# A nanobody at the surface of TerB

The target was the tellurite resistance protein TerB from Flavobacteriales.

Target sequence: MEKTITNWSKKELQAYLFIYCMNADYDETKNEIEFVKSKIDDETFNRMHTEFEKDNDYISIQKIQSSLDKLGYTHKEIEQLFTEIKDLFLSDNKFDILERNLMMGLKKLLL

Starting nanobody, numbered sequentially rather than by an antibody scheme: EVQLVESGGGVVQPGGSLRLSCAASGFTFSEYIMYWYRQAAGIERELIASIWSDGVANYVDSVKGRFTISRDNSENTMYLQMNSLRAEDTGLYYCAAALFFGLRRRDRSWLYWGQGTLVTVSS

Modelled complex:
């Protein structure tokens, strides 16, 4: 199994992670995109969205795990990321099983 | 060769119960996330429950409190206990398995899938 290595900044990781999460139910909504763009500049968002579109789920998870480790995120910082992900999911008034399962899975893989 | 074989489907009356099993082989079962999906006629396959390797589970709201997913890692088998069955629970029930993925696109080409077991709830 080949290990995927990233050199992302914290902002690039945040952008990638939010893009990954908003695709949990197949569609990026306008509200979700606006939520992320309120936190991330357009250049970073577009670049990370382009990278995300080339990645499959396995590669995406590996990149996120590697980046969190390399950037030295603490458990507390990772918990804050999950709070922001939940806010993203609630931005369009949906928090369905796909989003809940994704959060559950990300918590197990990253914490 | 990976195999997932569902069993336990059948015909029941509303309010009844069924217990589905998914026997797995060909991979290290204890490392995988296990899933139950169901498909009603004319509808896309939908995830209804998941169970992680440590037994932590998640459910769609429509089955919470009625269905219980479980797994026995020593027997490489996952279960779905379905109680208080309703007509809308009718469908083909599939087990599925994945390590990290299969959550963000409908085309889950990296999931291993079973063949399905039919559940019919009719009066």
């Amino acid at each position: 199994m080949e290990k995927t290595i990233t050199n992302w900044s914290k902002k690039e990781l945040q952008a990638y992670l939010f893009i990954y999460c908003m695709n949990a139910d197949y569609d990026e909504t306008k509200n979700e995109i606006e939520f992320v763009k309120s936190k991330i500049d357009d250049e970073t968002f577009n670049r990370m969205h382009t990278e995300f579109e080339k990645d499959n789920d396995y590669i995406s998870i590996q990149k996120i795990q590697s980046s969190l480790d390399k950037l030295g995120y603490t458990h507390k910082e990772i918990e804050q990321l999950f709070t922001e992900i939940k806010d993203l999911f609630l931005s369009d008034n949906k928090f369905d099983i796909l989003e809940r399962n994704l959060m559950m899975g990300l918590k197990k893989l990253l914490l | 060769e990976v195999q997932l074989v569902e069993s336990g489907g059948g015909v029941v009356q509303p309010g009844g119960s069924l217990r589905l099993s998914c026997a797995a082989s060909g991979f290290t079962f204890s490392e995988y996330i296990m899933y139950w999906y169901r498909q009603a006629a004319g509808i896309e396959r939908e995830l209804i429950a998941s169970i992680w390797s440590d037994g932590v589970a998640n459910y769609v709201d429509s089955v919470k409190g009625r269905f219980t997913i479980s797994r026995d890692n020593s027997e490489n088998t996952m279960y779905l206990q379905m109680n208080s069955l309703r007509a809308e629970d009718t469908g083909l029930y599939y087990c599925a398995a994945a390590l990290f993925f299969g959550l963000r696109r409908r085309d889950r080409s990296w999931l291993y899938w079973g063949q399905g077991t039919l559940v019919t709830v009719s009066s």

All structures and effects described here were computed, not measured in an experiment.

## CDR2 and the target's C-terminal helix

The first mutant, Trp52Phe in the binder's CDR2, was predicted to improve binding. The tryptophan had rested against target Met104, Gly105 and Lys108. Phenylalanine kept these partners and added target Asn101, although binder Leu47 lost contact with target Leu98. A glycine leaves a shallow hollow on a helix, and the smaller ring may have fitted this one better. The mutant became the running best.

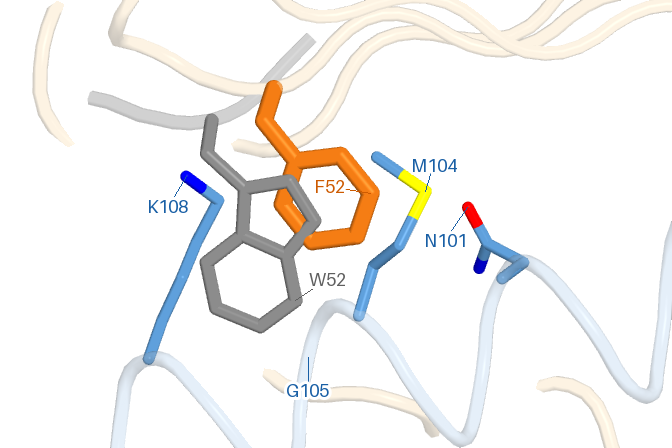
Trp52Phe beside target Asn101, Met104, Gly105 and Lys108, with the old side chain gray, the new one orange and target residues blue. Here and below, any dashes link polar atoms that lie close in one sampled model; the discussion ignores those that don't recur across predictions.

## CDR3 near target Glu53

Binding was next assessed for Arg106Glu, which was predicted to bind about as strongly as the running best. The arginine had formed a salt bridge with target Glu53, whereas glutamate found no lasting partner. That bridge probably contributed little, as is common where water competes for charged groups. The change was not kept.

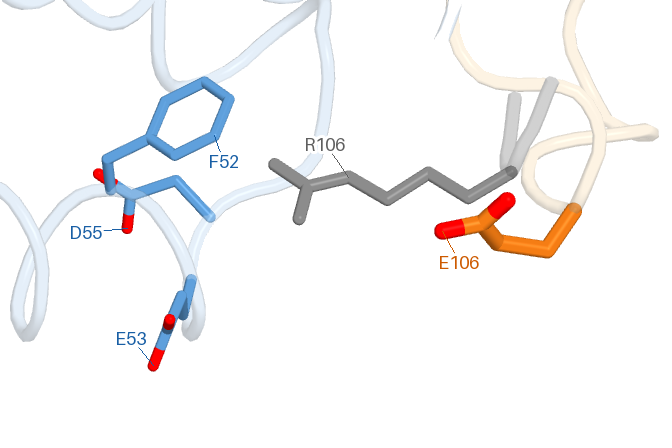
Arg106Glu with target Phe52, Glu53 and Asp55.

## CDR2 near target Ile97 and Arg100

The Asn58Tyr mutant's predicted affinity decreased sharply. The asparagine had sat against target Ile97 and Met104, but with tyrosine the complex could not be modelled reliably, leaving no new contacts to inspect. The ring may simply have been too bulky for this site. Asparagine stayed.

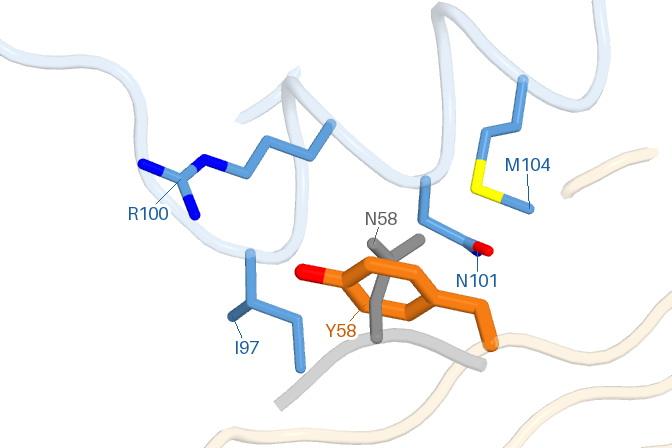
Asn58Tyr with target Ile97, Arg100, Asn101 and Met104.

Our model suggested that Tyr59Trp did not appreciably affect recognition of the target. Both residues made a backbone hydrogen bond to target Arg100. Such a bond needs no particular side chain, and the larger ring added no contact of its own. The running best kept its tyrosine.

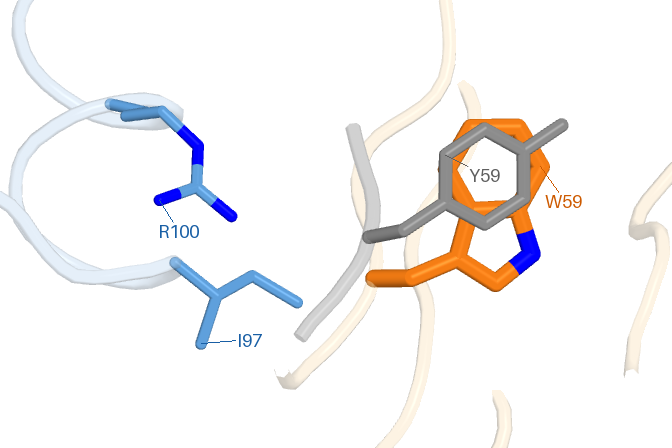
Tyr59Trp with target Ile97 and Arg100.

## CDR3 and the target's leucine patch

Phe101Leu was expected to leave binding much as it was. The phenylalanine had spread across target Ile61, Leu102, Gly105, Leu106 and Leu109, while leucine reached only Leu102 and Gly105. A smaller hydrophobic side chain apparently sufficed in this design, but it offered no advantage and was not adopted.

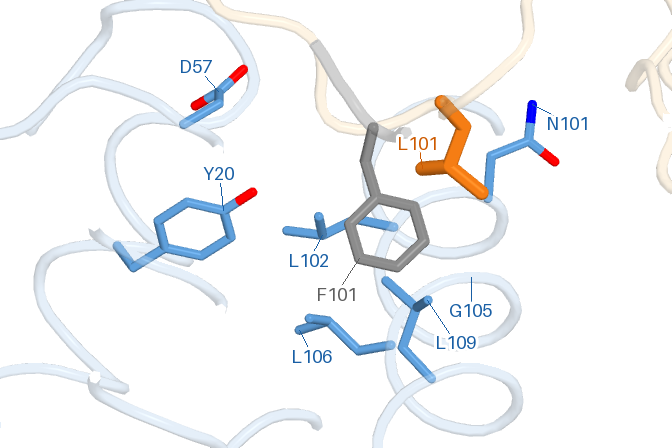
Phe101Leu with target residues including Leu102, Gly105, Leu106 and Leu109.

## The ends of CDR2 and CDR3

Asn58Asp/Leu111Asn was predicted to improve binding. Binder Asp58 stayed against target Ile97, gave up Met104 and formed a salt bridge with Arg100. Position 111 had no stable target contact before or after. Elsewhere, binder Tyr35 met target Asn101, and binder Leu47 regained target Leu98.

Aspartate is close to asparagine in size, so it could plausibly pair with the arginine without crowding the site. Neither change was tested alone, however, so the gain belonged to the pair. Both entered the running best.

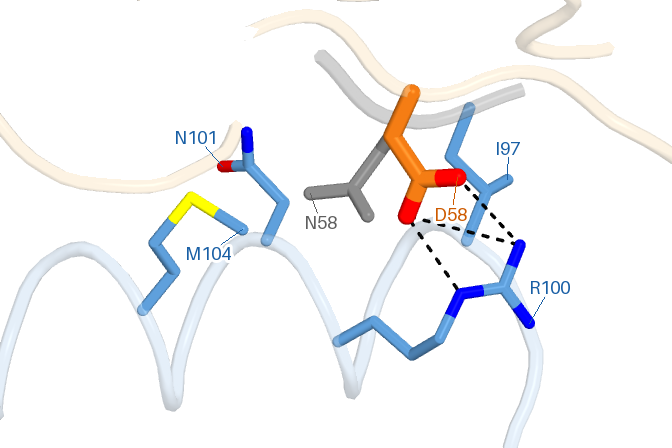
Asn58Asp with target Ile97, Arg100, Asn101 and Met104.

## CDR3 around target Asp57

The Phe100Tyr mutant was computed to bind about as strongly as the running best. Either ring lay against target Asp57, Tyr58 and Ile61, and tyrosine also reached Leu109. Its hydroxyl gained no hydrogen bond to the target, which may explain why the extra reach counted for little. Phenylalanine was retained.

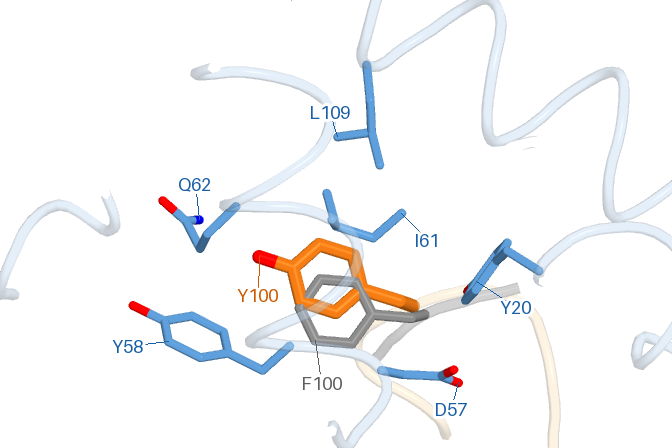
Phe100Tyr with target residues including Asp57, Tyr58, Ile61 and Leu109.

Predicted affinity was maintained with Arg105Phe. The arginine had leaned on target Tyr26, made a backbone hydrogen bond to it and also bonded to the backbone of target Asp55. Phenylalanine lay against target Asp57 instead. Binder Arg106 gained contact with target Phe52, while binder Arg104 lost its salt bridge to target Asp57 and binder Tyr35 its packing against target Asn101. Gains and losses may have offset each other, and the change was set aside.

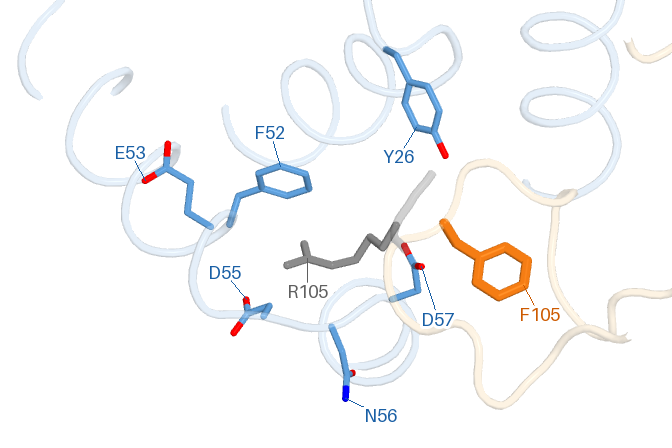
Arg105Phe with target residues including Tyr26, Phe52, Asp55 and Asp57.

## CDR2 facing target Lys108 and Asn101

Our model suggested that Val56Asp enhanced recognition of the target. Valine had only grazed target Met104. Aspartate settled against target Lys108 and formed a salt bridge with it, although binder Asp58 lost contact with target Ile97. The likely benefit was that a nearly idle hydrophobic side chain gave way to a polar partner for the lysine. This mutant became the running best.

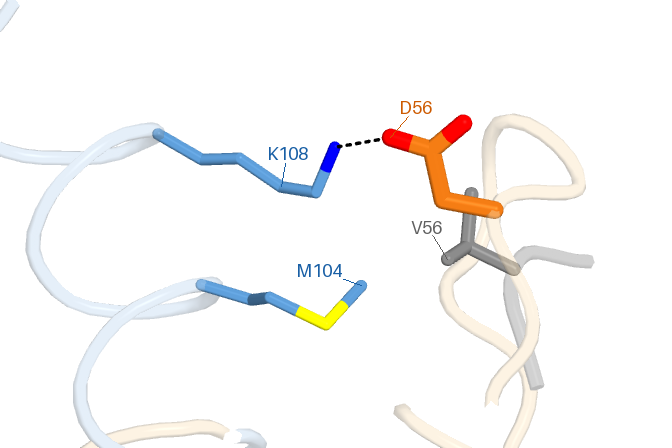
Val56Asp with target Met104 and Lys108.

Ser50Ala was expected to weaken binding. Serine had made only glancing contact with target Asn101, and alanine similarly brushed Asn101 and Ile97. The clearer difference lay nearby: binder Tyr35 lost both its hydrogen bond and its packing with target Asn101, though binder Asp58 gained packing against target Arg100. The serine hydroxyl may have helped organize this polar cluster despite making little direct contact. Serine stayed.

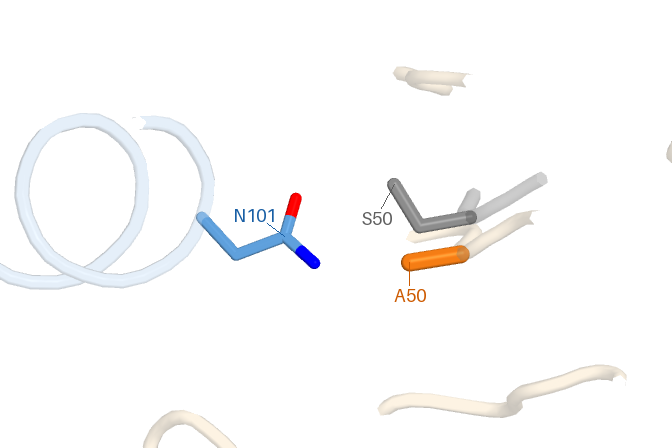
Ser50Ala with target Asn101.

## The CDR3 glycine beside target Asp57

Gly102Lys was predicted to improve binding. Glycine had scarcely reached target Asp57, whereas lysine packed against it. No salt bridge appeared, so added contact, general charge attraction or a change in loop shape could each have contributed. The gain came even though binder Asp107 now lay near the like charge of target Asp57. Lys102 was carried forward.

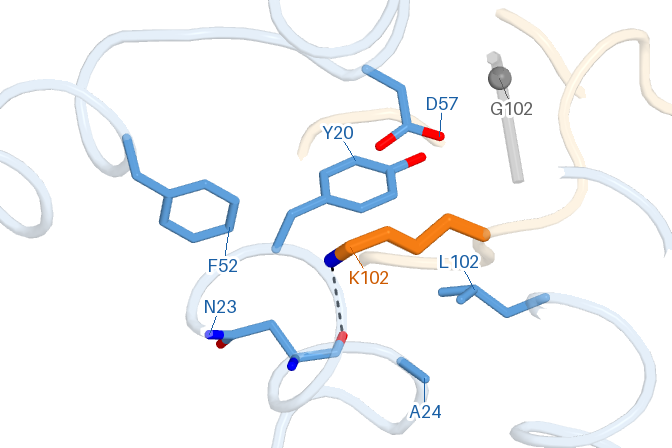
Gly102Lys, with the old binder laid onto the new pose, among target residues including Tyr20, Phe52, Asp57 and Leu102.

## Aromatic residues along the C-terminal helix

When Phe52Leu was assessed, it was predicted to bind far less strongly than the running best. The ring had covered target Asn101, Met104, Gly105 and Lys108, and with leucine no trustworthy arrangement of the complex emerged. Hydrophobicity alone seemed insufficient here, perhaps because a branched side chain cannot lie flat on the helix as a ring can. The change was discarded.

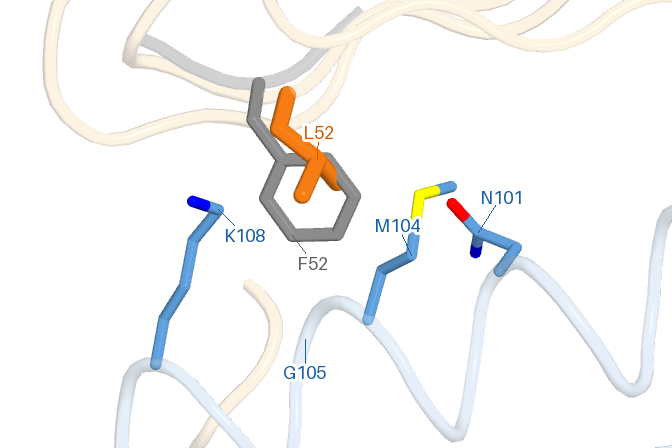
Phe52Leu with target Asn101, Met104, Gly105 and Lys108.

Tyr59Trp was tried again on the current running best, and its predicted affinity decreased. The backbone hydrogen bond to target Arg100 persisted, binder Leu47 gained contact with target Leu98, and binder Asp107 no longer sat close to target Asp57. None of this explained the decline. Tyrosine was again retained.

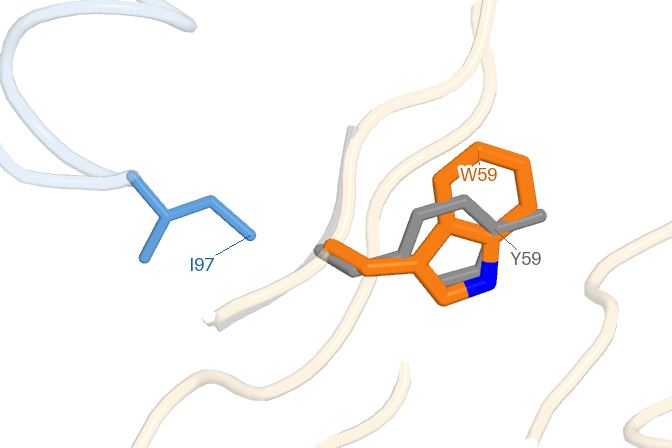
Tyr59Trp with target Ile97.

Phe101Leu was also repeated, and our model suggested that it hindered recognition. In this design the phenylalanine had contacted target Ile61 and Leu109. Leucine lost both, touching target Leu102, Gly105 and Leu106 instead. It had lost the same two partners earlier without penalty, so the loop's altered context may have made them matter more. The change was dropped, and it showed that tolerance in one design need not carry over to another.

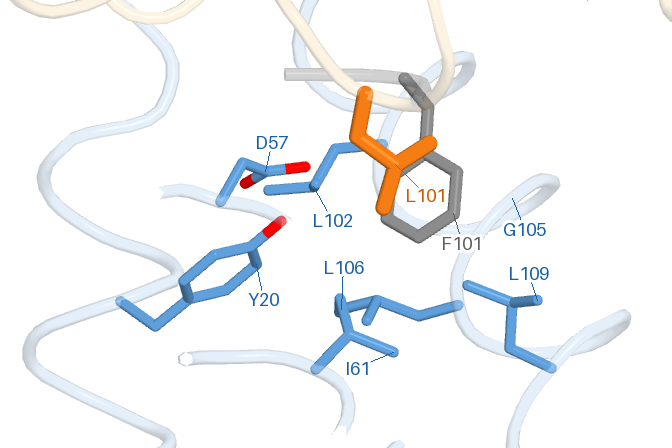
Phe101Leu with target residues including Ile61, Leu102, Gly105, Leu106 and Leu109.

Tyr35Phe/Phe52Met was expected to weaken binding greatly. Without its hydroxyl, position 35 in CDR1 lost the hydrogen bond to target Asn101 and hardly reached that residue. Binder Met52 kept target Asn101 and Met104 but lost Gly105 and Lys108.

New contacts from binder Leu47, Ser50 and Phe101 to target Leu98, Asn101 and Tyr20, respectively, did not compensate. The result fitted roles for both the hydroxyl at 35 and the ring at 52, but could not separate them. Neither change was kept.

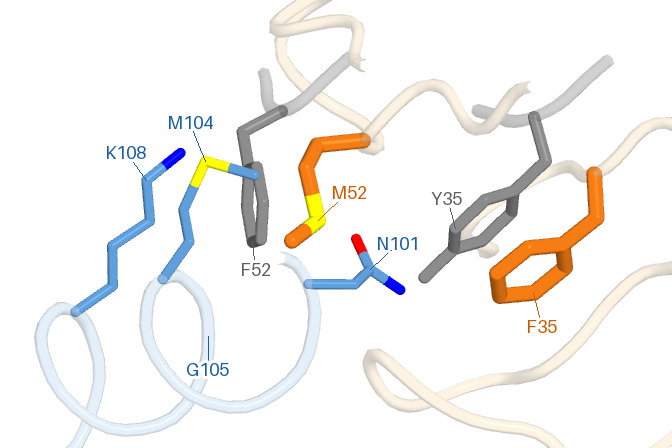
Tyr35Phe/Phe52Met with target Asn101, Met104, Gly105 and Lys108.

## The C-terminal side of CDR3

Arg108Glu/Trp110Tyr was predicted to improve binding greatly. Binder position 108 had no persistent target contact in either form, and Tyr110 lost even the tryptophan's faint touch on target Asn56. Direct contacts therefore did not explain the gain.

Elsewhere, binder Leu103 gained packing against target Leu109, and binder Asp107 no longer lay near the like charge of target Asp57. The pair may have let CDR3 settle differently, though the share due to each change was unknown. Both entered the running best.

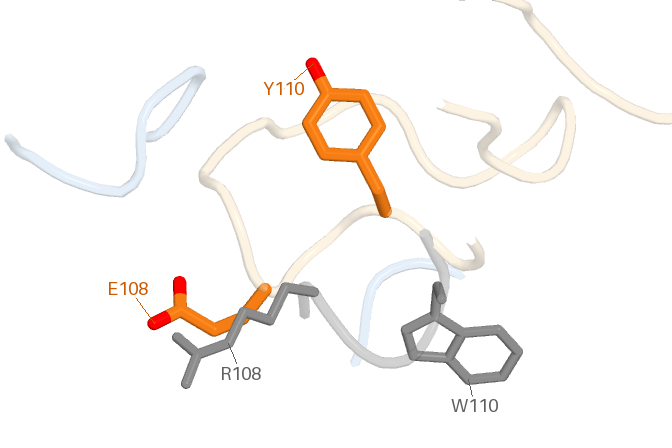
Arg108Glu/Trp110Tyr, with the old binder laid onto the new pose and no target residue near enough to be drawn.

## CDR2 beside target Lys108

The Asp56Asn mutant's predicted affinity was maintained. Asparagine still rested against target Lys108, replacing the salt bridge with a hydrogen bond, and binder Asp58 regained contact with target Ile97. This suggested that a polar partner for the lysine was enough at position 56, even without a full charge. The running best kept aspartate.

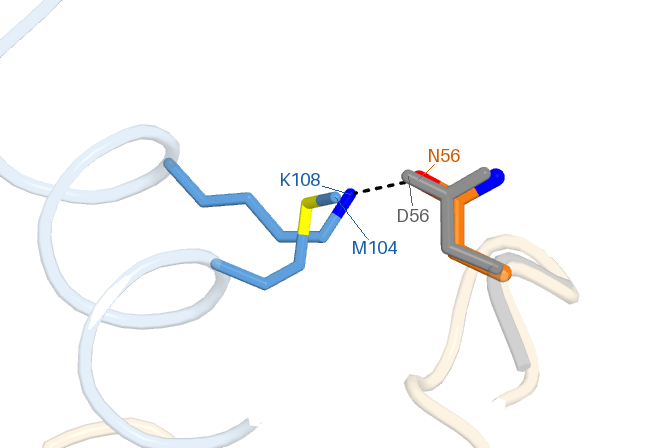
Asp56Asn with target Met104 and Lys108.

## The whole interface

The best design overall carried Trp52Phe/Val56Asp/Asn58Asp/Gly102Lys/Arg108Glu/Trp110Tyr/Leu111Asn. It was predicted to bind far better than the starting nanobody, and its interface was modelled with confidence.

Final sequence: EVQLVESGGGVVQPGGSLRLSCAASGFTFSEYIMYWYRQAAGIERELIASIFSDGDADYVDSVKGRFTISRDNSENTMYLQMNSLRAEDTGLYYCAAALFFKLRRRDESYNYWGQGTLVTVSS

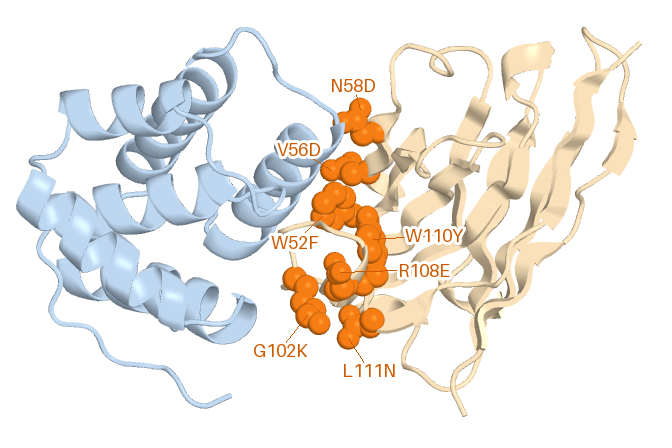
The final complex, with the target pale blue, the binder pale orange and the side chains that differ from the start as orange spheres.

Along the target's C-terminal helix, the predictions favored a compact aromatic ring flanked by polar partners. Binder Phe52 covered target Asn101, Met104, Gly105 and Lys108. Binder Asp54 and Asp56 paired with target Lys108, with asparagine serving about equally at 56, and binder Asp58 paired with target Arg100. Binder Tyr35 hydrogen-bonded to target Asn101, perhaps supported by binder Ser50, while framework residues Leu47 and Val60 covered target Ile97.

In CDR3, the predictions favored lysine over glycine at 102 and, as a pair, Glu108 and Tyr110. Binder Phe100 and Leu103 supplied hydrophobic contact to the target's leucine patch, and binder Phe101 met target Tyr58. Binder Arg104 lay among target Tyr20, Tyr26 and Phe52 and formed a salt bridge with target Asp57. Leu103 and Arg104 were never varied, so their importance was inferred from contacts alone.

The predictions argued against leucine at binder position 52, the Tyr35Phe/Phe52Met pair, a bulky tyrosine at 58 and alanine at 50. Tryptophan at 59 and leucine at 101 were tolerated early but unfavorable later, leaving tyrosine and phenylalanine as the preferred side chains at those positions.